Minibinder variants against an Actinomycetes phosphoribosyltransferase

The target is a phosphoribosyltransferase from Actinomycetes.

Target sequence: MGEANEEREHLTWDGFGEASRSLSRDILAAGFVPEVVVAIARGGLLPAGAIAYGLGIKNCGAINVEFYTGIGTVLDAPEVLPPALDLSYLEGRKVLLVDDVADSGRTLDLAVKLLVDRGAEVRSVTIYTKPTTIIEPDFSWKRTDRWINFPWSWKGSVLEEDGGLPASA

Starting binder sequence: QAFFTKEYLLDLFDEAIESLEQNEVPSLSEEERKALLAAARETYAEVEAMDEDKDDEEDIEKLRDRAIVIFLYYEAAKR

Structure prediction before any mutation:
């Protein structure tokens, strides 16, 4: 990993707003008019919301995966939290799939495949794309190979305010 | 469209299981690592035993969904 604060890509709240508007314009210019905006949680939630407003789209969902370990049970498996997304609803629809960054690209690749397997016409968008990605988003605002400080996460959880500064994306 | 073939899923889980066994996902606690590894191994065994020609289509779909969700969780933990 490169040197921390000196080598980081910083996105401000204002920069996020500008990036989201720019991406919305790019999507429209490409002639893609989504019927549903789907976030890959959690990182994609904020960009998805902003782009949905930029495109005037009210129909939103999320892929939100959690792993629950039940007390007194052997194992609980990870599961998509209901009612974040009904995959059967997406059949035949144009879907904009949103994440914050395509780093390895594996999460984005799997999510695209999952939605296409369910019959959706998918285009993907991220704010950032790293050179390490195995899949190129259809739209991306900026390329970087640096660690990214997102405005919503770089300060960490308020639950940790008695401790040190946590790492960010 | 059949992206999620038996072979594809087994390949994904080979990667995840190896990484978890080698403790290569530092964001996971030891408890979380062991739980996820156990879930991945169990799912791998079920996928390996799956007979796409004879098993009920609904059961195959549920197993594929579970496998995808486990791998997505693993990928999220690496981020």
């Amino acid at each position: 990993m490169g040197e921390a604060n000196e080598e980081r890509e910083h996105l401000t709240w204002d920069g996020f707003g500008e990036a989201s508007r720019s991406l919305s314009r790019d999507i429209l210019a490409a002639g893609f008019v989504p019927e549903v905006v789907v976030a890959i949680a959690r990182g994609g939630l904020l960009p998805a919301g902003a782009i949905a407003y930029g495109l005037g789209i009210k129909n939103c969902g999320a892929i939100n995966v959690e792993f629950y370990t039940g007390i007194g049970t052997v194992l609980d498996a990870p599961e998509v939290l209901p009612p974040a997304l009904d995959l059967s609803y997406l059949e035949g629809r144009k879907v904009l799939l949103v994440d914050d960054v395509a780093d390895s690209g594996r999460t984005l690749d799997l999510a695209v495949k999952l939605l296409v397997d369910r019959g959706a016409e998918v285009r993907s968008v991220t704010i950032y794309t790293k050179p390490t990605t195995i899949i190129e988003p259809d739209f991306s605002w900026k390329r970087t190979d640096r660690w990214i400080n997102f405005p919503w996460s770089w300060k960490g959880s308020v639950l940790e305010e008695d401790g040190g500064l946590p790492a960010s994306a | 469209q059949a992206f999620f073939t038996k072979e594809y899923l087994l390949d994904l889980f080979d990667e995840a299981i190896e990484s978890l066994e080698q403790n290569e996902v530092p964001s996971l606690s030891e408890e979380e690592r062991k739980a996820l590894l156990a879930a991945a191994r169990e799912t791998y065994a079920e996928v390996e035993a799956m007979d796409e020609d004879k098993d009920d289509e609904e059961d195959i779909e549920k197993l594929r969904d579970r496998a995808i969700v486990i791998f997505l969780y693993y990928e999220a933990a690496k981020r």

Every structure and binding effect described here is predicted by computation, not measured.

Round 1. What does A38R+R66I do to the starting binder, the first parent? Prediction: computed binding stays about level, and the parent is kept. In binder helix 2, A38 has no steady target contact, and R38 only grazes target L75 and D76. Binder position 66, in helix 3, has no steady partner as either arginine or isoleucine. Binder Y73 loses its contact with target P78 at no evident cost.

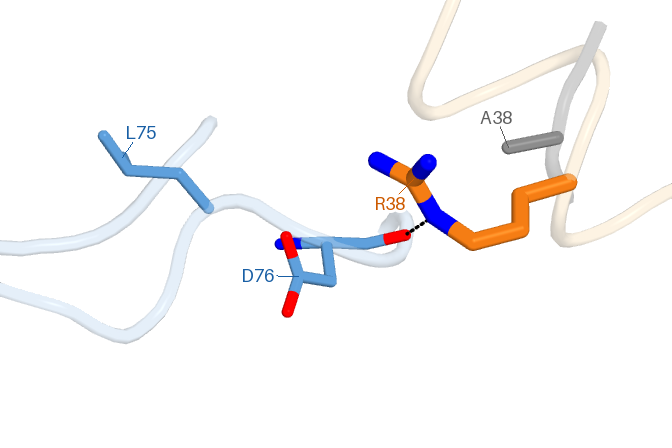
A38R beside target L75 and D76, with the old side chain gray, the new one orange and target residues blue. Dashes in these pictures mark polar contacts in a single prediction; a bond that most other predictions lack is treated as absent in the text.

Round 2. What follows from F4D, in the binder's N-terminal loop? Prediction: the mutation is harmless but brings no gain, so the parent stays. Binder F4 lies against target K113, L114 and D117, whereas D4 only brushes K113. Other contacts shift too: binder E61 loses its salt bridge to target R118, while binder R64 gains one to target D117. Such rearrangement may offset the missing ring.

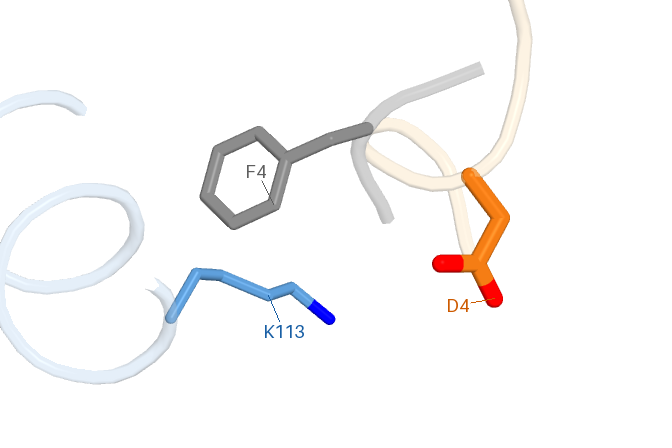
F4D near target K113, with the parent overlaid on the variant's pose.

Round 3. How does the binder respond to L12M+V69K? Prediction: computed binding drops sharply, and the pair is discarded. In the parent, L12 of helix 1 lightly touches target R106 and L110, and V69 of helix 3 rests on target P78 and E79. The variant cannot be placed reliably, so its contacts are unknown. A charge at binder position 69 may disrupt packing, but the two mutations are not tested separately.

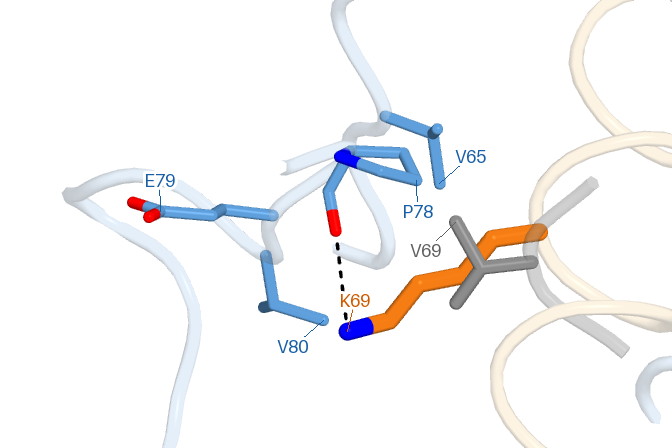
V69K with target V65, P78, E79 and V80.

Round 4. What is the effect of A2E+L72G? Prediction: the pair is expected to reduce affinity greatly and is not kept. Binder A2 only skims target D117, but L72, in binder helix 3, sits against target V65, T107 and L110. No dependable model of the new complex emerges. Glycine removes a nonpolar side chain and tends to destabilize helices, while glutamate could repel target D117. Either might contribute.

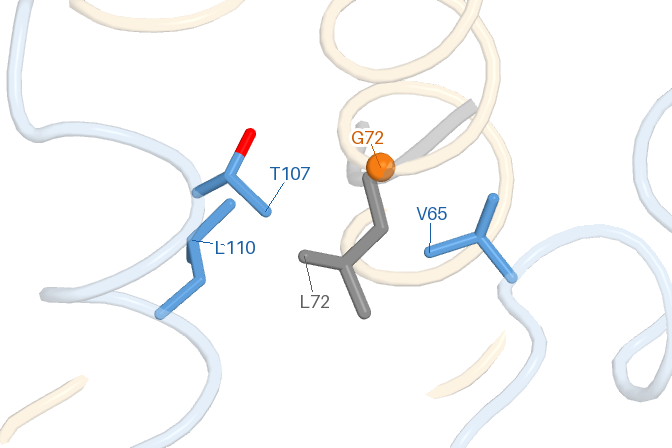
L72G with target V65, T107 and L110.

Round 5. What happens with F3Q, in the N-terminal loop? Prediction: computed binding goes down, so the parent keeps F3. Its ring lies against K113 and V116 on a target helix, and the glutamine variant has no trustworthy bound arrangement. A polar amide probably makes a poorer partner for valine and the hydrocarbon stem of lysine.

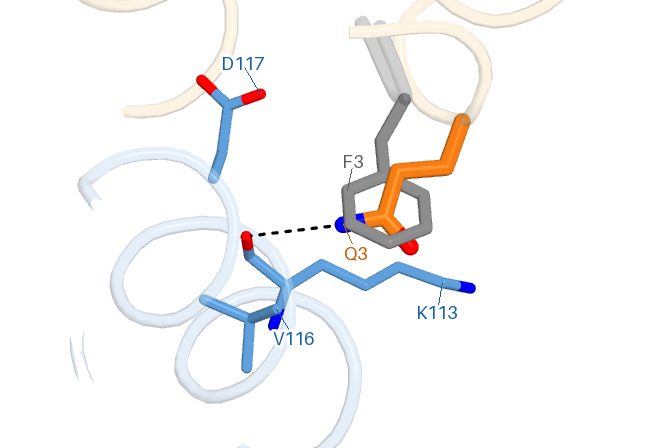
F3Q with target K113, V116 and D117.

Round 6. How does A39W, in helix 2, affect binding? Prediction: affinity is essentially unchanged, and the parent stays. Binder A39 has no steady partner, while W39 reaches target A77 and P78. Binder I70 meanwhile loses its contact with target P78, so the larger side chain may merely trade one contact for another.

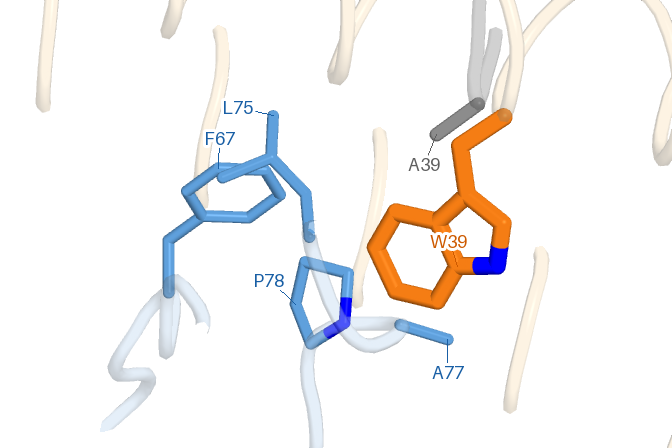
A39W with target F67, L75, A77 and P78.

Round 7. What does A2S do in the N-terminal loop? Prediction: it is expected to enhance affinity, and the variant becomes the parent. Where alanine hardly meets target D117, serine forms a hydrogen bond to it. The backbone of binder F3 also gains a hydrogen bond to that aspartate. A small hydroxyl suits an acidic partner and may help hold the loop against the target helix.

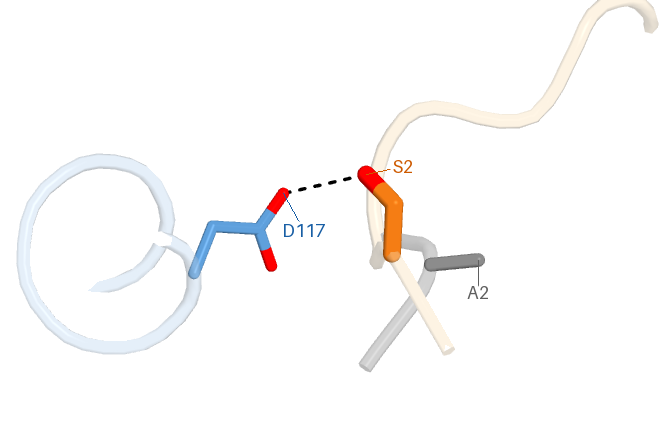
A2S beside target D117.

Round 8. How does this parent fare with F3D+E15A? Prediction: the pair is very harmful to computed binding and is dropped. In the parent, F3 contacts target K113 and V116 and bonds through its backbone to target D117, while binder E15 in helix 1 forms a salt bridge with target R106. The variant's placement is too uncertain to read. Losing the ring plausibly hurts, as in round 5, but the share due to E15A is unknown.

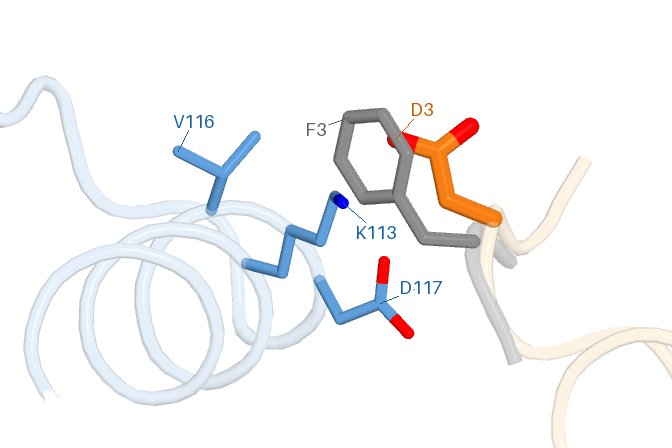
F3D with target K113, V116 and D117, the variant overlaid on the parent's pose.

Round 9. What comes of V69Y, in helix 3? Prediction: computed binding rises greatly, making this the new parent. Valine contacts target P78 and E79, whereas tyrosine reaches target V65, P82 and P83. Aromatic rings fit well against proline and valine, which may explain the gain. Binder I70 leaves target P78, but helix 2 engages further: binder E31, A35 and A39 gain contacts with target I71, T69 and F67, respectively.

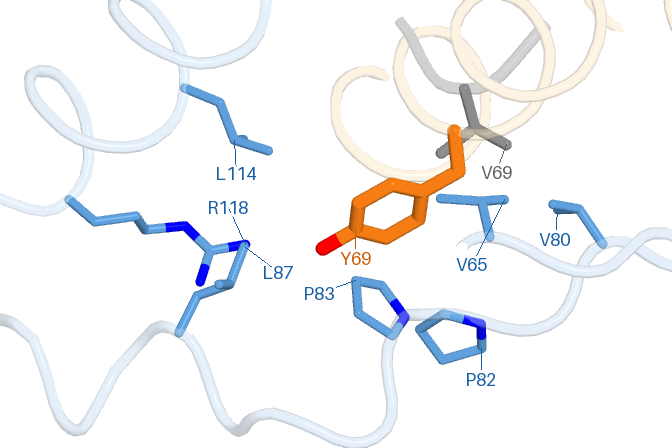
V69Y with target V65, V80, P82, P83 and nearby residues.

Round 10. What does Y69I do at the same position? Prediction: it is expected to reduce affinity substantially, so tyrosine stays. Isoleucine gives up target V65, P82 and P83 and settles on target P78, E79 and V80, much as valine does. The helix 2 contacts gained in round 9 disappear. Being nonpolar seems insufficient here without the ring's reach and shape.

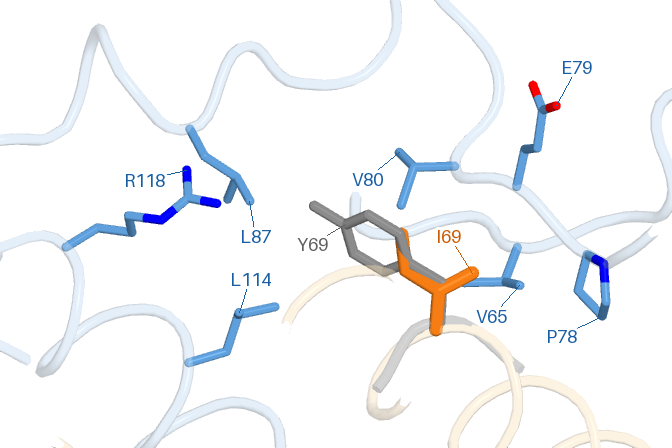
Y69I with target V65, P78, E79, V80 and nearby residues.

Round 11. What results from F71L+A76Q, both in helix 3? Prediction: the pair is helpful to computed binding, and both mutations are carried forward. Binder F71 lies on target R106 and L110, while the smaller leucine just grazes L110. Binder A76 has no steady contact, but Q76 rests against target T107 and hydrogen-bonds to it and to the backbone of target A41. Binder Y8 also exchanges packing on target L110 for hydrogen bonds to target D109 and K113. The added polar bonds may outweigh the lost packing, though neither mutation can be credited alone.

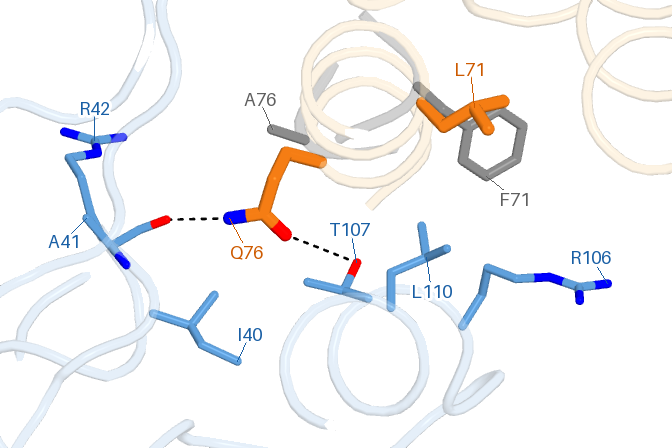
F71L+A76Q with target I40, A41, R42, R106, T107 and L110.

Round 12. How does Q1S, at the binder's N-terminus, affect binding? Prediction: the mutation is neutral, and the parent is retained. Both residues make only glancing contact with target D117, which may explain the indifference. Binder L12 loses its packing and binder E75 its salt bridge with target R106, without an evident penalty.

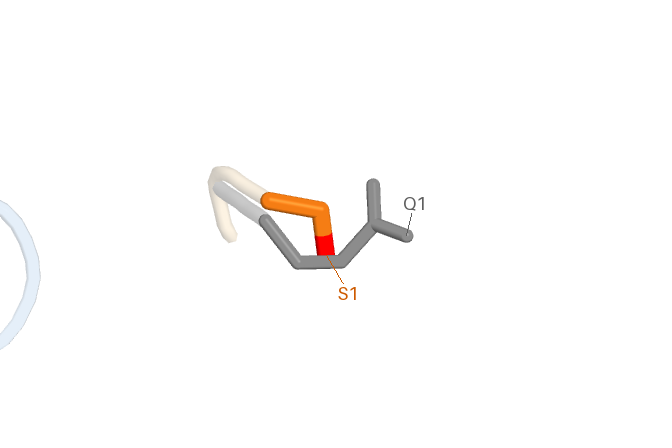
Q1S, with no target residue near enough to be drawn.

Round 13. What happens with Y8A, in helix 1? Prediction: computed binding holds about steady, and the parent is unchanged. The tyrosine's hydrogen bonds to target D109 and K113 vanish, and alanine finds no steady partner. Binder F4 also loses contact with target L114 and D117. The contacts do not explain why these losses cost so little.

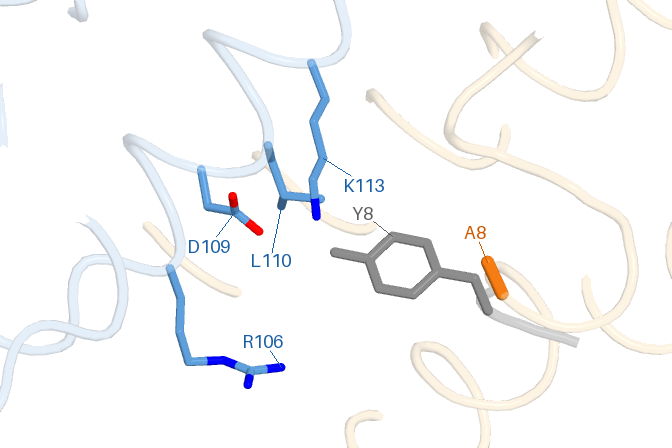
Y8A with target R106, D109, L110 and K113.

Round 14. What is the effect of L36A, in helix 2? Prediction: it is expected to be harmless, with no gain to carry forward. Alanine still contacts target F67 as leucine does, so a small side chain appears sufficient. Contacts elsewhere lapse, including that of binder E31 with target I71 and the hydrogen bond from binder Y8 to target D109.

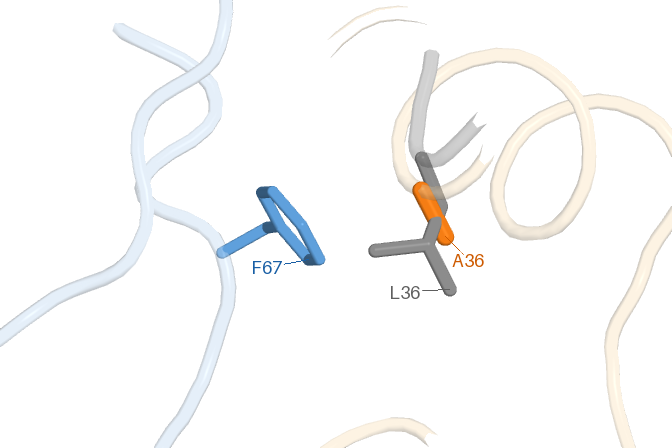
L36A beside target F67.

Round 15. How does the parent respond to F4W+Y69R? Prediction: computed binding falls steeply, and the pair is rejected. Binder W4 keeps the phenylalanine's contacts with target L110, K113 and D117 but loses L114. Binder R69 keeps the tyrosine's contacts with target V80, P82 and P83 but loses V65. The backbone bond from binder F3 to target D117 also goes, as do some helix 2 contacts. A flexible, charged side chain may suit the nonpolar patch poorly, consistent with round 3, but F4W could share the blame.

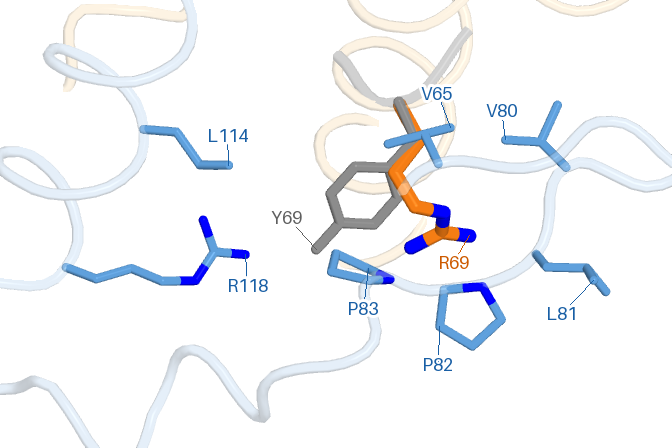
Y69R with target V65, V80, P82, P83 and nearby residues.

The best design overall is the round 11 variant, A2S+V69Y+F71L+A76Q, which is predicted to bind far better than the starting binder. Its interface is modelled with confidence.

Final binder sequence: QSFFTKEYLLDLFDEAIESLEQNEVPSLSEEERKALLAAARETYAEVEAMDEDKDDEEDIEKLRDRAIYILLYYEQAKR

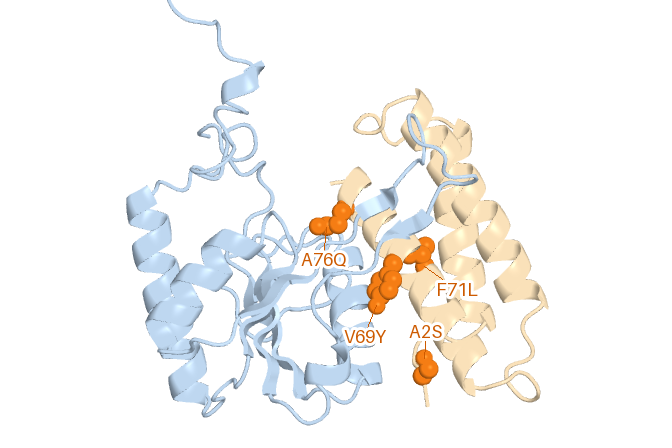
The final complex, with the target pale blue, the binder pale orange and side chains that differ from the start shown as orange spheres.

What does this target want from a binder? The predictions favor an interface built around helix 3. The clearest preference is for tyrosine at binder position 69, reaching the nonpolar patch of target V65, V80, P82 and P83. Beside it, binder L72 meets target V65 and L110, and binder Y73 meets target V65, E66 and F67. Leucine at binder position 71 and glutamine at 76 are favored as a pair, with the amide bonding to target A41 and T107. In the binder's N-terminal loop, the predictions favor serine at 2 to bond with target D117 and phenylalanine at 3 to cover target K113 and V116.

Complementary charges complete the modelled site, though none is mutated alone: binder E15 and E75 pair with target R106, binder D65 with target R118, and binder R79 with target D99 and D100. Binder positions 1, 4, 8, 36, 38, 39 and 66 each tolerate at least one substitution. The predictions argue against a short aliphatic side chain at binder position 69 and a polar replacement for binder F3. Less certainly, because the evidence comes from paired mutations, they also disfavor a positive charge at binder position 69 and glycine at 72.